# Designing a minibinder for a CarD-like/TRCF domain protein

One lysine stands out in this site: it sits on a target strand, where the starting minibinder engages both its backbone and its charged side chain. The target is a CarD-like/TRCF RNAP-interacting domain-containing protein from unclassified Lachnospiraceae.

Target sequence: MFQKKDIIYSETIGVCVVDDIVKLADNKKDTYQYYLLRSVAERKKKAYIPVENHTVQLRRLMTLQEAVAVQKEPDYEKKDTLVKGEVQYVIENSKNGERLTENNKMIVQNS

Starting binder, 86 residues: EKIIIPITKELSEEEFKKLYEELKKLFKENPKAKKIILQLEKKFSKKQYDELYKVNSEAAKEVGREEMELIIITDGFPLPKVEENQ

Backbone model:
Amino acid sequence: MFQKKDIIYSETIGVCVVDDIVKLADNKKDTYQYYLLRSVAERKKKAYIPVENHTVQLRRLMTLQEAVAVQKEPDYEKKDTLVKGEVQYVIENSKNGERLTENNKMIVQNS
Amino acid sequence: EKIIIPITKELSEEEFKKLYEELKKLFKENPKAKKIILQLEKKFSKKQYDELYKVNSEAAKEVGREEMELIIITDGFPLPKVEENQ
Repeated sequence: MFQKKDIIYSETIGVCVVDDIVKLADNKKDTYQYYLLRSVAERKKKAYIPVENHTVQLRRLMTLQEAVAVQKEPDYEKKDTLVKGEVQYVIENSKNGERLTENNKMIVQNS
Repeated sequence: EKIIIPITKELSEEEFKKLYEELKKLFKENPKAKKIILQLEKKFSKKQYDELYKVNSEAAKEVGREEMELIIITDGFPLPKVEENQ
């Protein structure tokens, strides 16, 4: 489960920040928790994704080593634009890793 | 105040053109709205998400409403109600 201010990857909006975790009610008055995700690259891109049973895949960011490896693949230019944005974000933010660790841990995902 | 548009299936090119025109109309008719929410019944293809965000951004820009917050709800069926802050 992700926490508010975590930086994660969504298959639909790419690298995003968990801006909030909110409760939304359905027509039957049942409440469910949703992540409010905001794209880092395009701050106007936001999504509500259920905390549980979401069909949109959410994961932590790839590691710096993985990002560099992906960037070196011969098909990189044809790769998903959101994945290319993740690669660029991870590489750029490794230069500023100390600032990121103050607000959010540098997110390197090996699972 | 918010604008909510349920989208039950993936849109064709013609349906995106209709959505663009409808969005411009909605933005003009609802000057106090701060949010627009597109509620998808299920996960759509990545191209559909890209086009939904693009069409909304272009419509907002065309009518001078770039301050509008766009939110897409996936797996948000039935339509959720976001509580207003006081």

Every structure and binding effect here is computed, not measured.

The binder's third strand pairs with the backbone of that lysine, target Lys46, and of target Tyr48. Its second helix lies against target Glu11, Thr12 and Ile13. Each candidate is made from, and compared with, the best design so far.

1. The first candidate combines K46V and D75N. The binder's own Lys46, in helix 2, touches target Glu11 and forms a salt bridge with Asp80; binder Asp75 rests against target Pro50 and hydrogen-bonds to Thr55. Predicted binding is weaker. No reliable pose emerges, but valine cannot form a salt bridge, which may contribute.

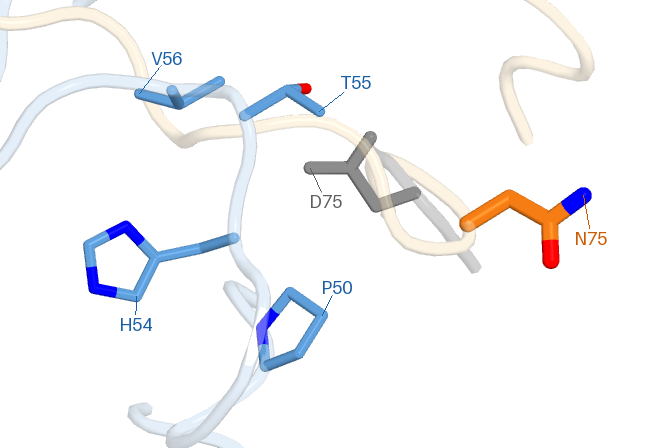
D75N, overlaid on the earlier pose, with the old side chain gray, the new one orange, and target Pro50, His54, Thr55 and Val56 blue. Dashes in these pictures mark polar contacts in a single prediction; the text goes by what most predictions agree on, which may be fewer bonds.

2. E69R reverses the charge of binder Glu69, a strand residue salt-bridged to target Lys46, while V82A trims a loop valine with no steady contact. The predicted effect is negative. The binder's placement is uncertain, though arginine would plausibly repel the lysine that glutamate attracts.

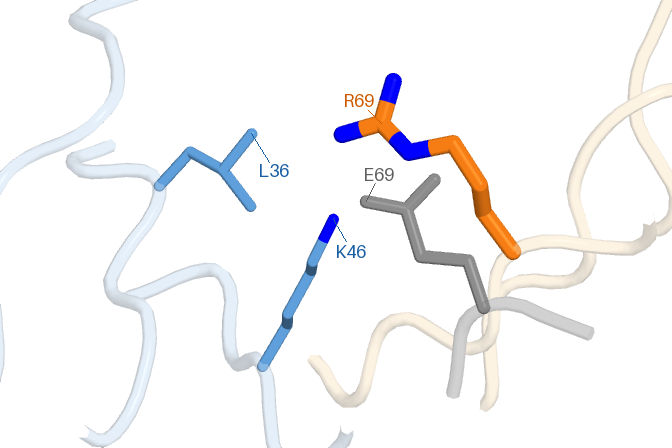
E69R beside target Leu36 and Lys46.

3. P6N changes a first-strand proline that makes no lasting target contact. T74L replaces binder Thr74, which pairs with the backbone of target Tyr48 and leans on Val56. This candidate is inferior by the score. Its contacts cannot be assigned; leucine may crowd the threonine's spot, or the proline edit may disturb the fold.

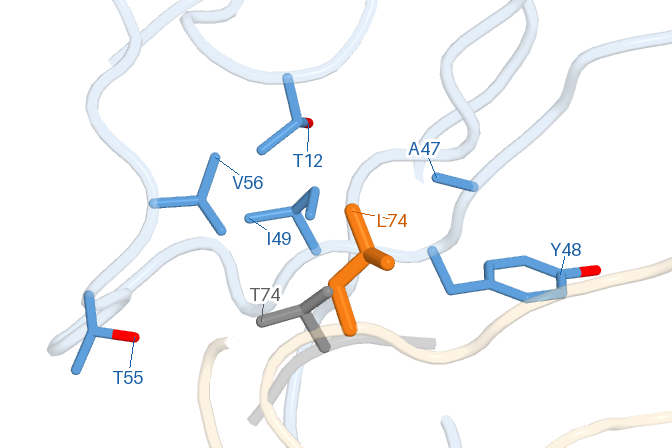
T74L among target Thr12, Tyr48, Ile49 and Val56.

4. E69F and I73Q both alter strand 3, where binder Glu69 pairs with target Lys46 and binder Ile73 lies against target Tyr48. Predicted binding comes out weaker. Without a dependable pose, one can only infer a cost from losing the charge pair, the nonpolar contact with the ring, or both.

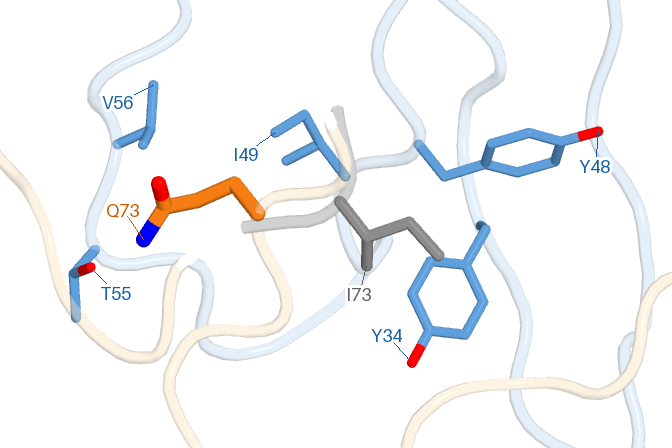
I73Q near target Tyr34, Tyr48 and Ile49.

5. E69R returns alongside L70S. Both old residues hold target Lys46, the glutamate by charge and the leucine through its backbone. The predicted effect is negative, so the starting design stays in place. The complex is not confidently modelled. Besides the charge reversal, small, polar serine may support the strand less well.

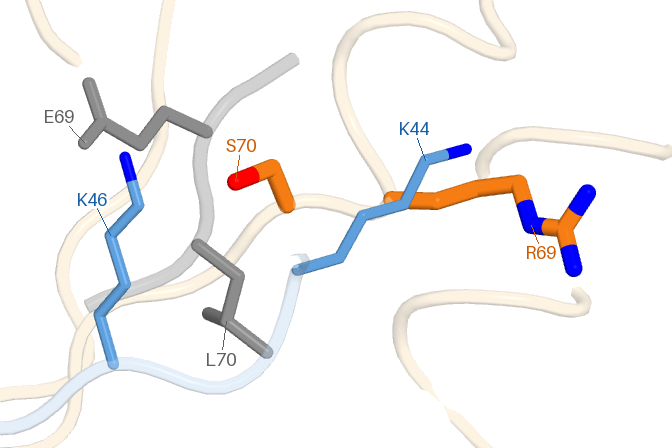
L70S and E69R with target Lys44 and Lys46.

6. D50Q changes a helix 2 aspartate that grazes target Lys45, and L79N a loop leucine that grazes target Asn27. Predicted binding is stronger, and both edits are carried forward. The glutamine just reaches target Asp80 and the asparagine target Asp26, while binder Pro78 loses its packing against that same Asp26. These faint contacts do not explain the gain.

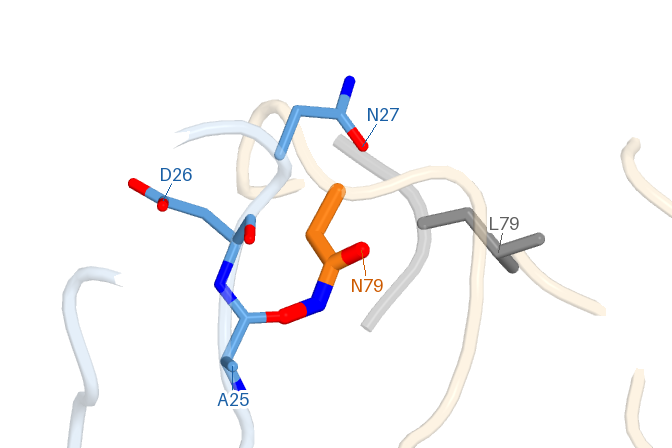
L79N beside target Ala25, Asp26 and Asn27.

7. E66R and E67M replace two glutamates in the loop before strand 3. Binder Glu66 hydrogen-bonds through its backbone to target Lys44, which binder Glu67 only brushes. The predicted effect is strongly negative. No trustworthy pose results, but removing two acids and adding a base probably suits the target's run of Lys44, Lys45 and Lys46 poorly.

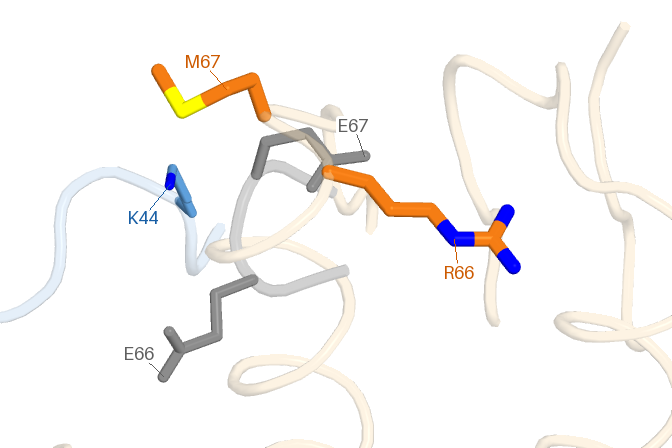
E67M and E66R, overlaid on the earlier pose, near target Lys44.

8. E66K and E69K put lysines in place of the glutamates that meet target Lys44 and Lys46, respectively. By the score, this candidate is far inferior. Its binding geometry is unresolved; repulsion between the new lysines and the target's is a likely cause.

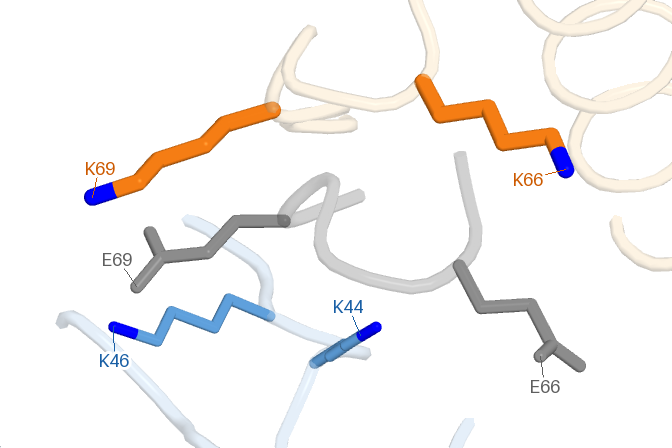
E69K and E66K with target Lys44 and Lys46.

9. E67I and K81L make two loop positions nonpolar. Binder Glu67 lightly touches target Lys44, and binder Lys81 has no steady partner. Predicted binding is much weaker. The new contacts are unknown. An acid can attract nearby lysines without close contact, so losing it may matter, although neither edit is tested alone.

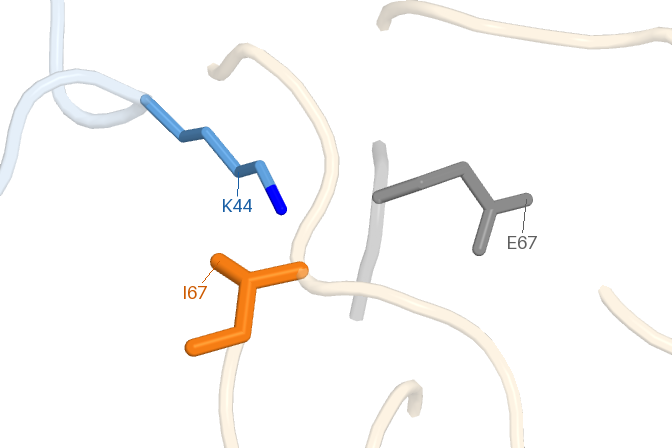
E67I, overlaid on the earlier pose, near target Lys44.

10. F77G and P80K alter the tail after strand 3, where binder Phe77 now rests on target Pro50 and binder Pro80 skims target Asn27. The predicted effect is negative. Neither new residue keeps a steady contact. Glycine gives up the ring's packing surface and adds flexibility, which may loosen the tail, though the lysine could also contribute.

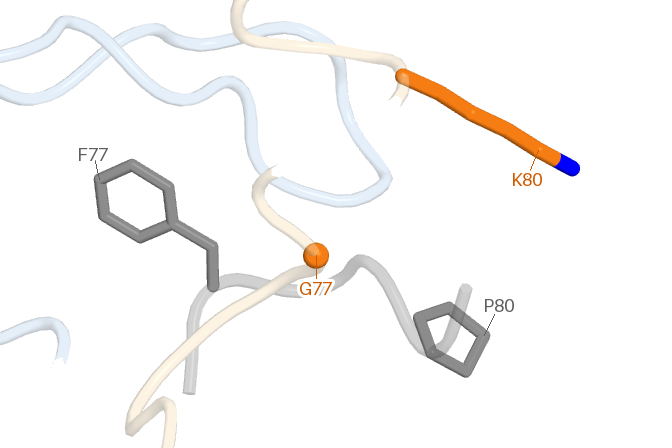
F77G and P80K, with the old binder overlaid on the new pose and no target residue near enough to draw.

11. P80I and K81I replace that same proline and its partnerless neighbour, binder Lys81. The candidate is superior by the score and becomes the best design so far. Binder Ile80 nestles against target Leu24, Asp26 and Tyr34, while binder Ile81 brushes target Leu24 and Ala25. Binder Asn79 also gains packing against target Asn27. Covering the leucine and tyrosine with a nonpolar side chain probably anchors the tail, but the credit belongs to the pair.

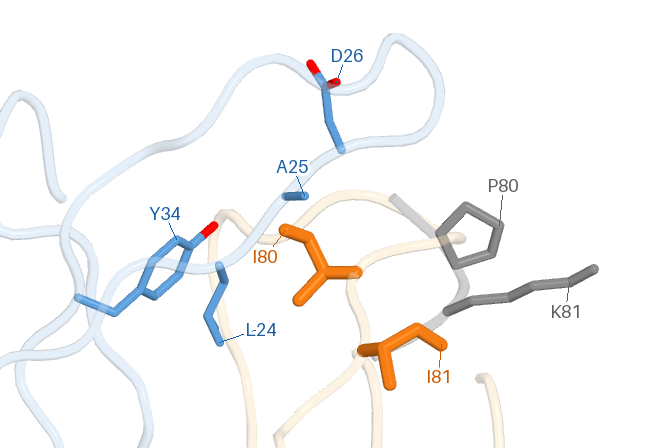
P80I and K81I, with the old binder overlaid on the new pose, beside target Leu24, Ala25, Asp26 and Tyr34.

12. Q50N shortens binder Gln50, which grazes target Asp80, and F77H swaps the ring of binder Phe77, now just touching target Tyr34. Predicted binding is essentially unchanged, and neither edit is kept. The asparagine has no steady contact; the histidine lies on target Tyr32 and hydrogen-bonds through its backbone to Tyr34. Binder Asp75 gains a hydrogen bond to target Val56, and binder Ile81 gains packing against target Asp26 and Asn27. Added contacts evidently need not improve a prediction.

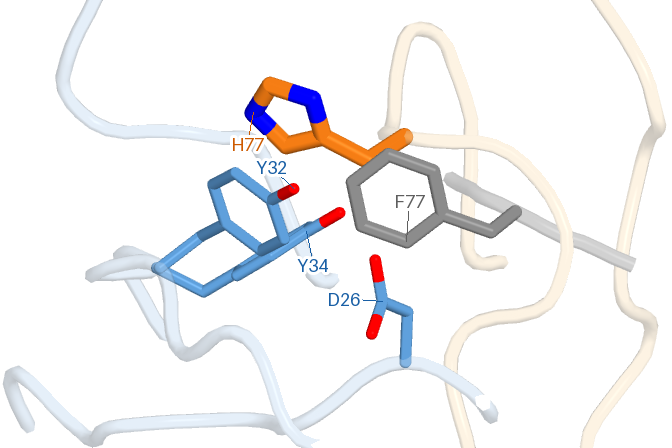
F77H near target Asp26, Tyr32 and Tyr34.

13. E66V replaces a glutamate now in slight contact with target Lys44. I71L reshapes binder Ile71, which lies across target Lys46, Ala47 and Tyr48. The predicted effect is large and negative. The valine's backbone hydrogen-bonds to target Lys44, while the leucine keeps target Lys46 and Tyr48 but loses Ala47. The lost charge may be responsible, or the loss of isoleucine's beta branch, which suits strands.

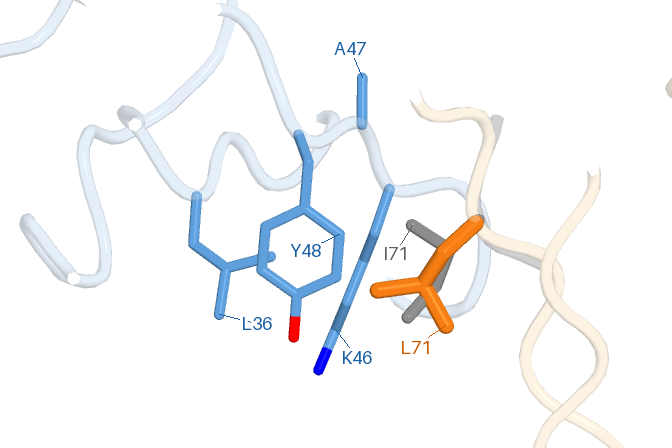
I71L with target Leu36, Lys46, Ala47 and Tyr48.

14. M68L and L70M exchange two side chains. Binder Met68, in the loop, brushes target Lys44; binder Leu70 pairs with the backbones of target Lys44 and Lys46. The predicted effect is positive, and both edits are kept. The new leucine remains marginal, while the methionine preserves the backbone bonds and adds packing against target Lys45. Its flexible chain may fit along the lysine's hydrocarbon stem, although M68L could also help.

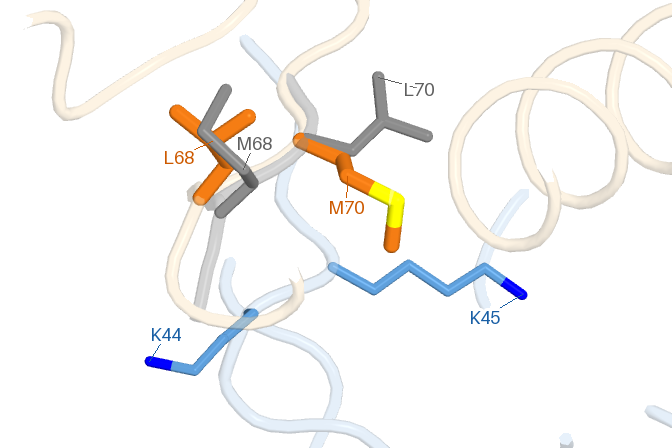
L70M and M68L beside target Lys44 and Lys45.

15. E69W and M70Y put aromatic rings in strand 3, replacing the glutamate bridged to target Lys46 and the methionine against target Lys45. Predicted binding is far weaker. Tryptophan contacts target Lys44 and Lys46, and tyrosine contacts Lys44, but the salt bridge and position 70's backbone bonds disappear. Binder Asp75 also loses a backbone hydrogen bond to target Tyr34. The bulky rings may pull the strands out of alignment.

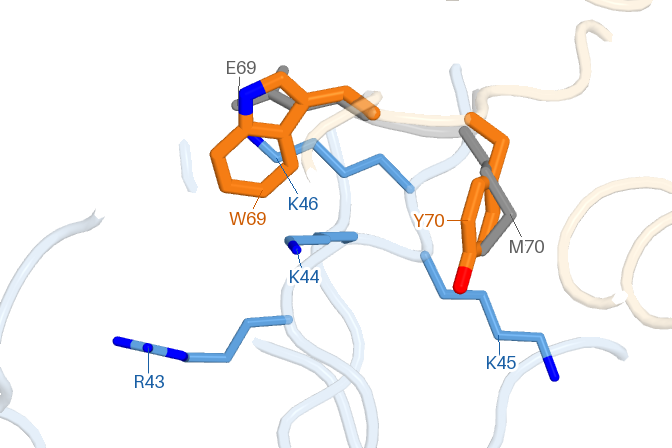
M70Y and E69W with target Arg43, Lys44, Lys45 and Lys46.

16. Y53F removes the hydroxyl from binder Tyr53, a helix 2 residue that touches target Ile13 and Lys45 and hydrogen-bonds to the backbone of Lys46. F77E replaces a ring now resting on target Tyr32. This candidate is far inferior by the score. It yields no reliable pose; the missing hydroxyl, the exchange of a ring for an acid, or both could be the cause.

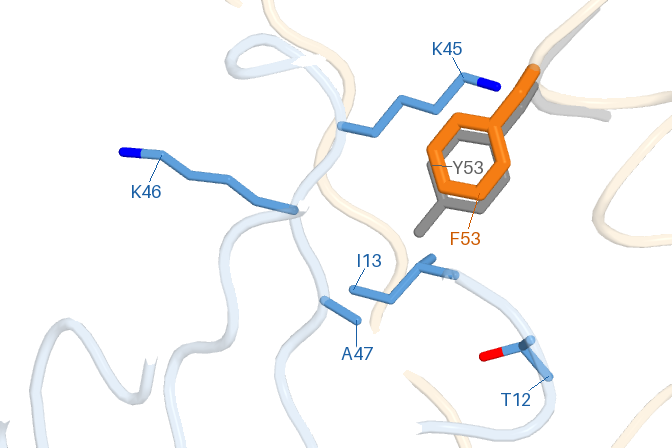
Y53F among target Thr12, Ile13, Lys45 and Lys46.

17. Y53F now accompanies M70L, which restores the original leucine. Both old residues touch target Lys45 and hydrogen-bond to target Lys46. Predicted binding is much weaker. Phenylalanine keeps the ring's packing but loses the hydrogen bond, and leucine keeps the backbone pairing but leaves target Lys45. Binder Ile71 also slips off target Ala47. Both Y53F candidates fall sharply, suggesting that the hydroxyl matters, though neither isolates it.

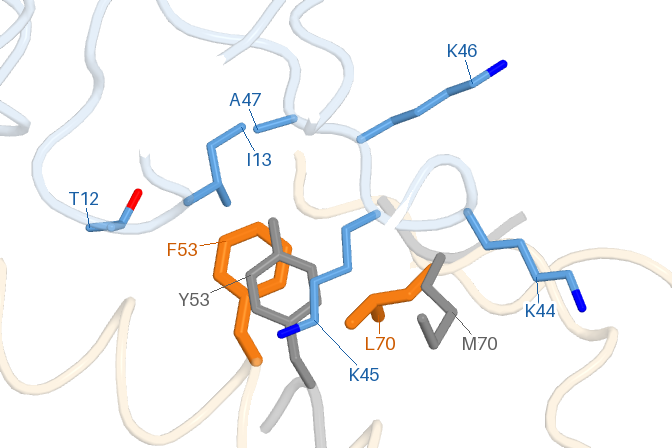
Y53F and M70L near target Ile13, Lys44, Lys45, Lys46 and Ala47.

The best design overall is candidate 14, which carries D50Q, M68L, L70M, L79N, P80I and K81I. It is far superior to the start by the score, and its interface is confidently predicted.

Final sequence: EKIIIPITKELSEEEFKKLYEELKKLFKENPKAKKIILQLEKKFSKKQYQELYKVNSEAAKEVGREELEMIIITDGFPNIIVEENQ

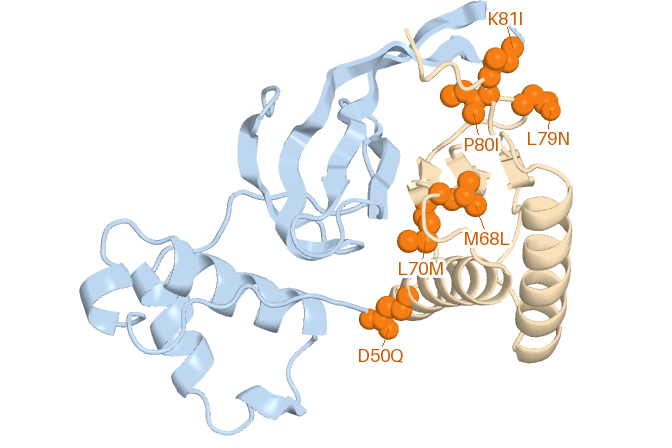
The final complex, with the target pale blue, the binder pale orange, and side chains that differ from the start as orange spheres.

The predictions favor a binder strand that pairs with target Lys44, Lys46 and Tyr48 through the backbones of binder positions 70, 72 and 74. Along it, they favor glutamate at 69 for the salt bridge, flexible methionine at 70, isoleucines at 71 and 73 against target Tyr48, and compact threonine at 74. Binder Tyr53 supplies both a ring and a hydrogen bond, binder Asp75 holds target Thr55, and binder Lys43 and Lys46 pair with target Glu11 and Asp80.

In the tail, the predictions favor a ring at 77 and isoleucines at 80 and 81, with position 80 covering target Leu24 and Tyr34. The backbones of binder Asn79 and Ile81 bond to target Asn27 and Ala25, and binder Glu84 hydrogen-bonds to target Tyr48.

Because the edits come in pairs, each single-position preference is an inference. With that caution, the predictions argue against removing the binder's acids at 66, 67 and 69 near the target's lysines, placing bulky rings at 69 and 70, or giving up the hydroxyl at 53.